# A nanobody against a cyanobacterial peptidylprolyl isomerase

Our target is a peptidylprolyl isomerase from Oscillatoriales, possibly a single domain of it: MANPFLTVNDEPIILGQALKYLQAAGKLQPMVTDILREYILDRELQSRTDLEIPPASIEQSVVNFRLERNLSDPQAFQQWLESNRMTYEAFHQQIVSGFKREKLKLSIVQPQLEEYFQQRKPALDAVVLSRISLNDYELAETLVSRLKEQESRFEELAREHSITNERSFGGMMGAVGWSTIPDNLKVILQQTPPGQIVGPMEVEGGWCIFRVDEFLEASLDNPQVKQRLQNELFDQWLNQQLQSAKITLNIQE

Our starting binder is a nanobody of 116 residues: QVQLVESGGGLVQPRGSLRLSCAASGFTFSSAAMSWYRQAPGKEREMVSTILRSGSTANYSDSVKGRFTISRDNAKNTVYLHMNSLKPEDTAVYYCNAYSPGISPWGQGTQVTVSS

This is the structural model for those sequences.
């Protein structure tokens, strides 16, 4: 007799049936993936002897945890542990485990991070771009001339003449990822100093004048970019571990 | 964690003024272009104003040009929207957005209500 995973109004649900419910809901595969990732991490942590965590780092994390939850009072902290059915040793080991998992992750990704960033940079970089869209080439040439002679402002001409929605913002499209810009236009725009225009250019049955407003370059000094790329590299490593393993899903009725 | 928190909204009479603030954390604020958007009931979210990283270039929608001023203080990681000559049509939830390479976070919004 298998132990129930859940009990609903005294009706037992064993783990096999619960998995079938997840499968029917289309949610089994994401859960299996999470299980496998935890398995890979656990196996790697068990094999590593180089993941020592300085005791001071652990102590500071405990202090921070208690401060964040208003558990600075030792009695309050002890009651919190008891209400969570946890010894201090179990709590401490969860903190240590978290540090070891992070150290493992960094040891795997750090050697590759700079090269990976350079590979990913073109997809992360963006440009703030403005546009005047027109149906008429002769009008486009006239407007380019007026812009180059500084007789009119780009924003004024966009509002007056452009046929696309951003005309109400003086032509500003906002930040545009380089991956969404056709390669021939990308090369030209990347060589165009901010404030200068490109055009007229034929764009699918019409004519466009572009202005480069600002280049937005990704940097590893941005903590969010760094963390995103570390996560991507770590995910790649986990997937490689999974691909090298023989995995069989066995759900029994 | 990456966070944008708007404040400064409220109820105001026509032709009144408000200053909205958006405090940013968890990313390099000075590397981002910052925007204000708004969404009136039953309407699509629309861009109100954008300010580039240096603060020297700002764009405005036609509906607010001349009445609203966007500014930023990179030392305080904050972008502002100074709203003057408010009209009932300006009633909306105002959202702060950042565009930083790799992330584009949104705030939860602040309500501005201009009585009719």

The site combines target strands carrying Val128, Asp213, Glu214 and Leu216 with two helical regions. One presents Arg159 and Phe169, near the loop residue Met172, and the other presents Gln224, Val225 and Arg228. The binder's CDR2 loop meets the strands, its framework rests against Phe169 and Arg159, and its CDR3 reaches toward Gln224.

All the structures we discuss are computed, so every effect on binding is a prediction rather than a measurement. Residues are numbered sequentially along each chain, without an antibody numbering scheme. Each mutant is built on, and compared with, the best design so far, which we call the template.

## The loops facing the target's strands

We begin with Ser31Thr and Leu52Thr together, and this mutant is predicted to bind worse. In the template, binder Ser31 only grazes the target, while Leu52 rests against target Val128, Asp213 and Glu214. A shorter, more polar threonine may cover that patch poorly. But the mutant cannot be placed reliably on the target, and we cannot separate the two substitutions.

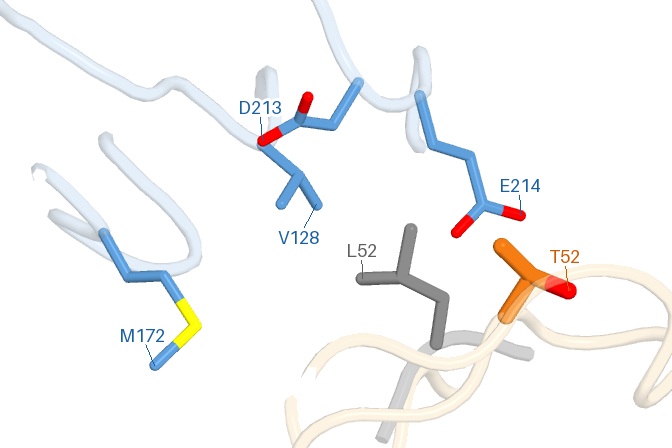
Leu52Thr, with the old side chain in gray, the new one in orange, and target Val128, Met172, Asp213 and Glu214 in blue. Here and below, any dashes link polar atoms that lie close in one sampled model; the text goes by what most predictions agree on, which may be fewer bonds.

In CDR3, Pro101Phe is expected to hurt. The proline lies along target Leu216, Glu217 and Ala218. Phenylalanine may be too bulky for that space, although no dependable model of the complex is available to show it.

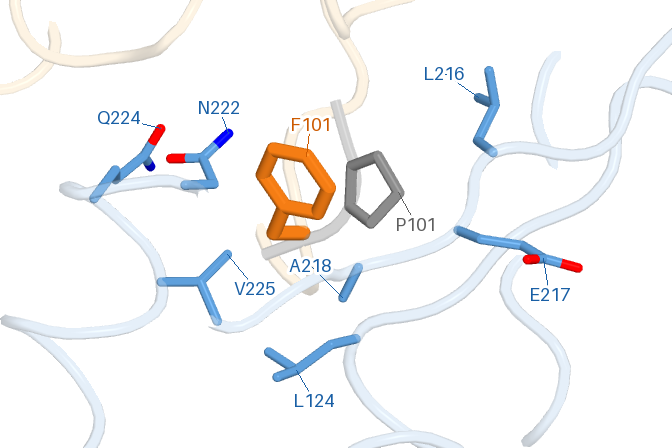
Pro101Phe near target Leu216, Glu217, Ala218 and Val225.

At the same position, Pro101Gly is predicted to be beneficial, and it becomes the template. Proline's packing disappears, and the backbone hydrogen bond to target Arg228 passes from binder Gly102 to Gly101. Elsewhere, binder Ala33 now meets target Leu216, and binder Asn59 bonds to the backbone of target Phe169. A small, flexible residue may let the loop settle in a way that neither proline nor phenylalanine allows.

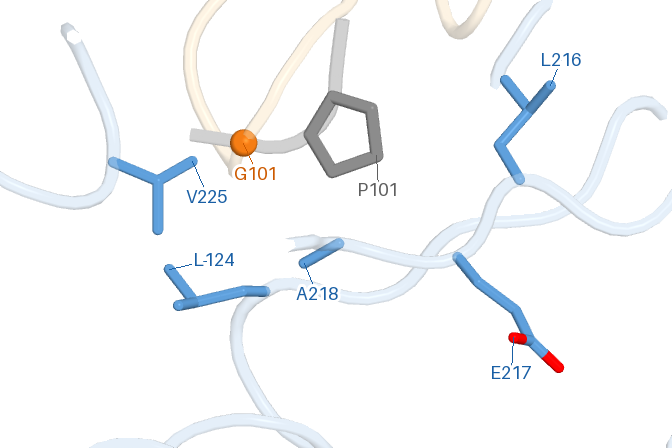
Pro101Gly near target Leu124, Leu216, Glu217 and Ala218.

## The base of CDR2 and the CDR1 edge

Thr50Val ranks worse. It swaps a hydroxyl for a methyl group, and both side chains sit against target Phe169 and Met172. The contacts therefore leave this result unexplained.

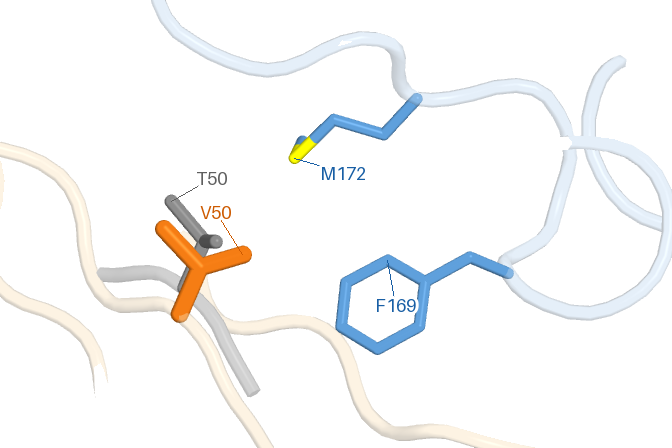
Thr50Val beside target Phe169 and Met172.

The CDR1 pair Phe27Leu and Ser31Gly is predicted to diminish binding. Before and after, position 27 only skims target Asn222 and Gln224, and position 31 skims Leu216. However, the neighboring binder residue Thr28 loses its contact with Asn222, so one or both of the original residues may help shape the loop.

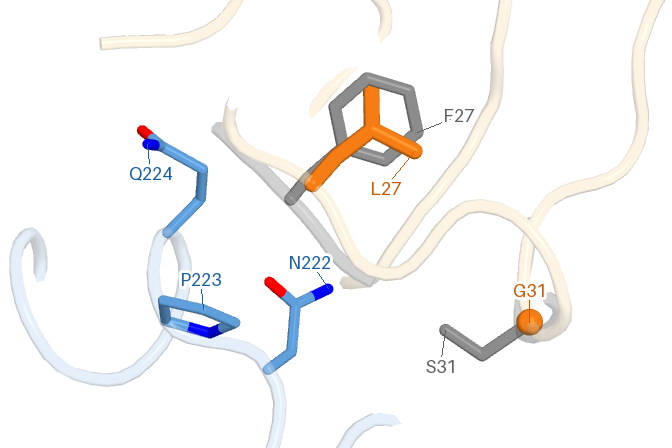
Phe27Leu and Ser31Gly with target Asn222, Pro223 and Gln224.

Combining Phe27Asn with Leu52Lys gives a mutant that ranks far worse, and its placement on the target is uncertain. Binder Phe27 has little direct contact to lose, whereas Leu52 covers target Val128, Asp213 and Glu214. Those acidic residues might seem to invite a lysine, but burying a charge is costly unless it pairs well. Removing the aromatic ring from CDR1 could also contribute.

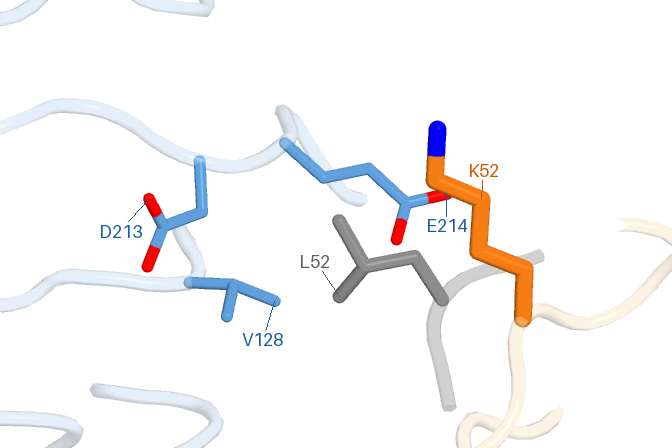
Leu52Lys facing target Val128, Asp213 and Glu214.

Ala33Ser, also in CDR1, is predicted to be deleterious. Alanine's methyl group rests on target Leu216, while serine makes only marginal contact with Leu216 and Val128. Binder Arg53 also loses its packing against Leu216, as does binder Thr28 against target Asn222. A hydroxyl seems poorly suited to this nonpolar spot.

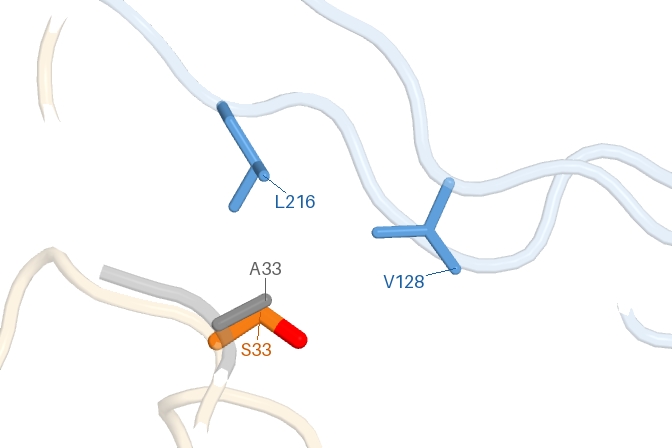
Ala33Ser beside target Val128 and Leu216.

## The CDR3 turn

With Gly102Ala, the nanobody is predicted to bind far worse. The glycine has only light contact with target Leu124 and Arg228, and the mutant yields no trustworthy bound structure. Why might one methyl group matter so much? Glycine can adopt backbone angles that strain other residues, and the turn may need that freedom, or may simply have no room.

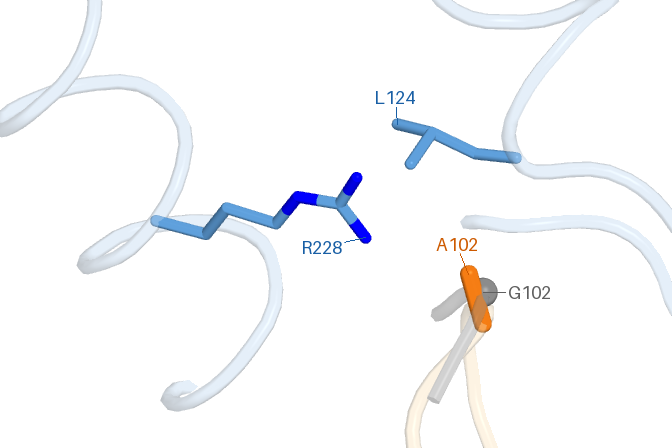
Gly102Ala near target Leu124 and Arg228.

## CDR2 and the target's acidic strand

Asn59Tyr is predicted to boost binding greatly, and we carry it forward in the template alongside Gly101. The asparagine touches target Phe169 and Met172 and hydrogen-bonds to the Phe169 backbone. Tyrosine gives up that bond, keeps the packing, and extends to target Asp213, where it both packs and forms a hydrogen bond. The likely advantage is that one side chain offers a ring to the hydrophobic patch and a hydroxyl to the acid beyond it.

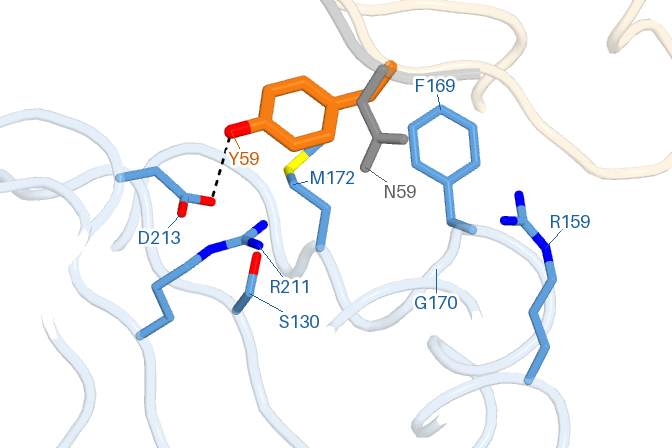
Asn59Tyr among target Phe169, Met172, Arg211 and Asp213.

Arg53Ile is expected to hurt substantially. Isoleucine preserves the backbone hydrogen bond to target Glu214 and still lies against Glu214 and Leu216. What it cannot supply is arginine's salt bridge to Glu214, which suggests that this charge pair matters a great deal.

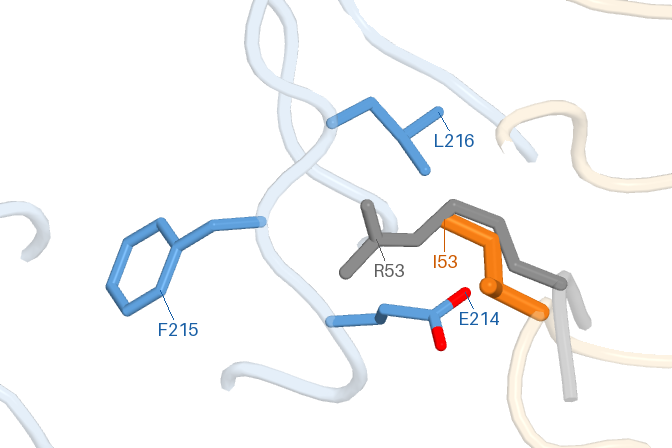
Arg53Ile beside target Glu214, Phe215 and Leu216.

The mutant with Ala33Ile and Leu52Ile ranks far worse. Position 33 trades its contact with target Leu216 for one with Val128. Ile52 loses leucine's packing on Val128 and Asp213 and merely brushes Glu214. A backbone hydrogen bond that the current template makes between binder Gly102 and target Leu124 also disappears. Isoleucine branches closer to the backbone than leucine, so shape may be the problem at 52, but crowding from Ile33 is also plausible.

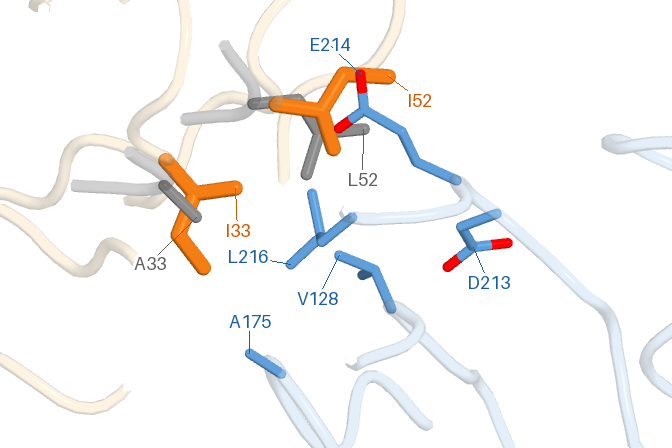
Leu52Ile and Ala33Ile with target Val128, Asp213, Glu214 and Leu216.

Back at position 53, Arg53Pro is predicted to be strongly deleterious. Proline still touches target Glu214 and Leu216, but with no charge and no backbone NH, it loses both the salt bridge and the backbone hydrogen bond to Glu214. The bond from binder Gly102 to target Leu124 goes too. Binder Ser54 picks up hydrogen bonds to Glu214, apparently without compensating. As with isoleucine, the missing charge is a likely cause.

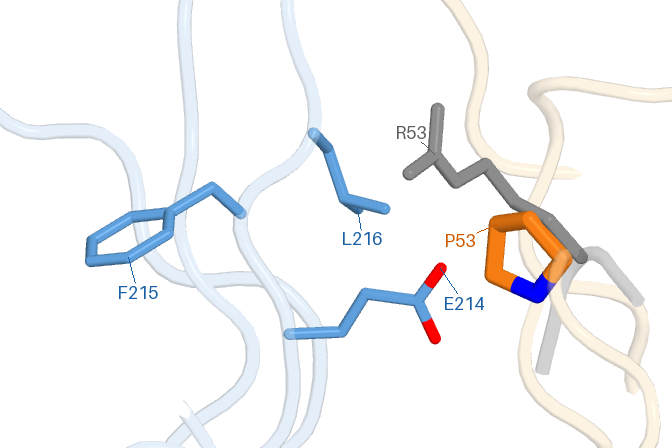
Arg53Pro beside target Glu214, Phe215 and Leu216.

## Around target Leu216, Asp213 and the Gln224 helix

Together, Ala33Val and Ile103Phe are expected to help, and both enter the template. Valine keeps alanine's contact with target Leu216. In CDR3, Ile103 reaches only target Gln224, whereas phenylalanine spreads across Gln224, Val225 and Arg228. The bond between binder Gly102 and target Leu124 is lost. Broader coverage of the helix could explain the gain, but neither substitution is tested alone, so the credit belongs to the pair.

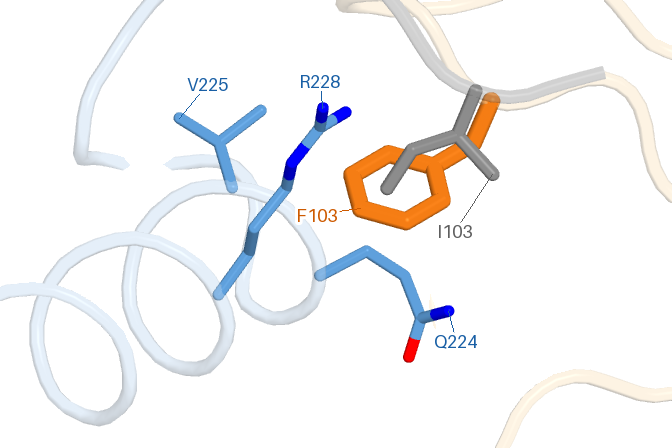
Ile103Phe against target Gln224, Val225 and Arg228.

Tyr99Ile is predicted to be roughly neutral, so the template keeps its tyrosine. That residue touches target Ala126, Ala175 and Leu216, while isoleucine retains only Ala175. Binder Phe103 also loses its packing on target Val225 and Arg228, as does binder Asp62 on target Arg159. In exchange, the binder's Gly102 backbone gains hydrogen bonds to target Leu124 and Arg228, which may offset those losses.

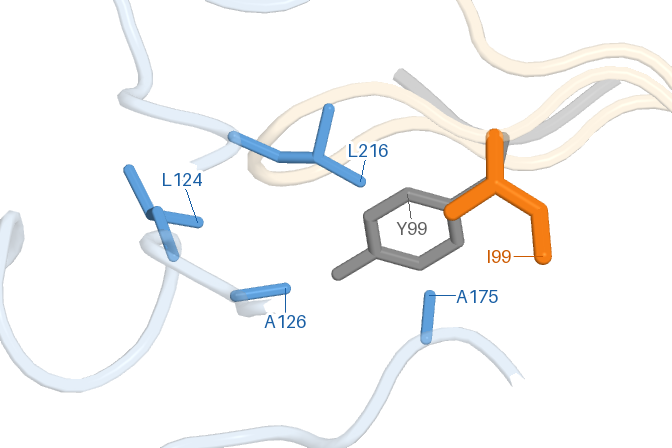
Tyr99Ile near target Leu124, Ala126, Ala175 and Leu216.

Pairing Leu52Ile with Tyr59Leu is predicted to diminish binding sharply. Both template residues contact target Asp213, and a leucine at 59 cannot make tyrosine's hydrogen bond to it. The mutant has no reliably modeled position on the target, so we can only suspect that this shared patch is disrupted, without knowing which substitution matters more.

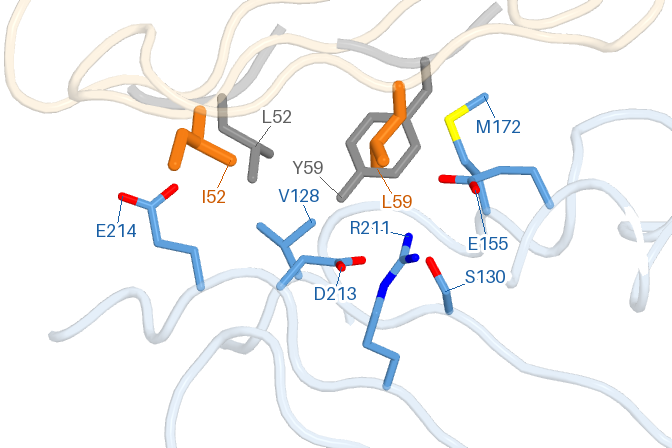
Tyr59Leu and Leu52Ile with target Val128, Met172, Asp213 and Glu214.

Phe103Tyr ranks about level with the template and is not kept. Tyrosine holds on to target Gln224 but no longer lies against Val225 or Arg228, and binder Asp62 loses its packing on target Arg159. Once again, binder Gly102 gains backbone hydrogen bonds to target Leu124 and Arg228. CDR3 seems able to exchange side-chain packing for backbone bonding at little cost.

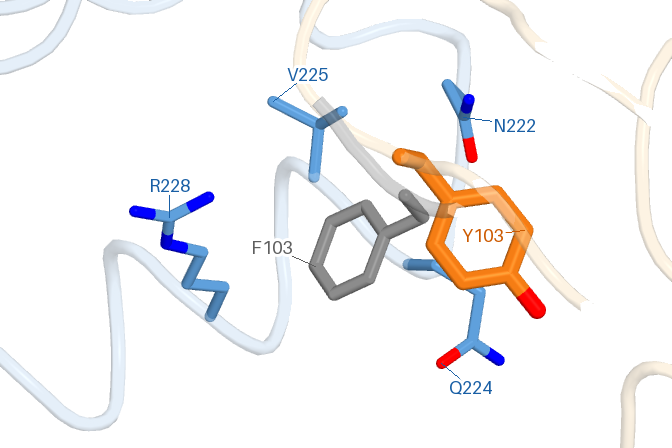
Phe103Tyr near target Asn222, Gln224, Val225 and Arg228.

## The whole interface

The best design carries Ala33Val, Asn59Tyr, Pro101Gly and Ile103Phe. It is predicted to bind far better than the starting nanobody, and its interface is modeled with confidence.

Here is its sequence: QVQLVESGGGLVQPRGSLRLSCAASGFTFSSAVMSWYRQAPGKEREMVSTILRSGSTAYYSDSVKGRFTISRDNAKNTVYLHMNSLKPEDTAVYYCNAYSGGFSPWGQGTQVTVSS

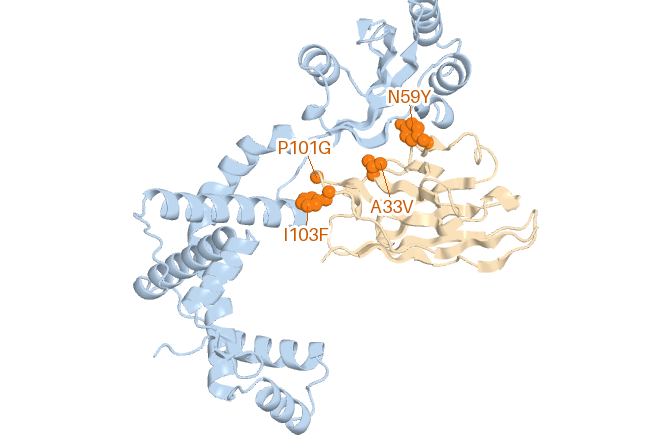
The whole final complex, with the target in pale blue, the binder in pale orange, and the side chains that differ from the start as orange spheres.

So what does this target want from a binder? The predictions favor a CDR2 with tyrosine at 59, spanning target Phe169, Met172 and Asp213, and arginine at 53, paired with target Glu214. They favor threonine over valine at 50. Leucine at 52 also looks worth keeping, since every mutant that replaces it ranks lower, although each carries a second substitution. Alongside these, the binder's framework contributes Met47 against target Phe169 and Asp62 in a salt bridge with target Arg159, neither of which is varied here.

In CDR3, the predictions favor glycine at both 101 and 102. Phenylalanine at 103 is favored in combination with valine at 33, a compact nonpolar partner for target Leu216. There is some latitude, as tyrosine at 103 or isoleucine at 99 is expected to serve about equally well.

The changes to avoid, according to the predictions, are adding bulk to the glycine turn, placing a polar serine at 33, trimming Phe27 and Ser31 together, and removing the positive charge at 53.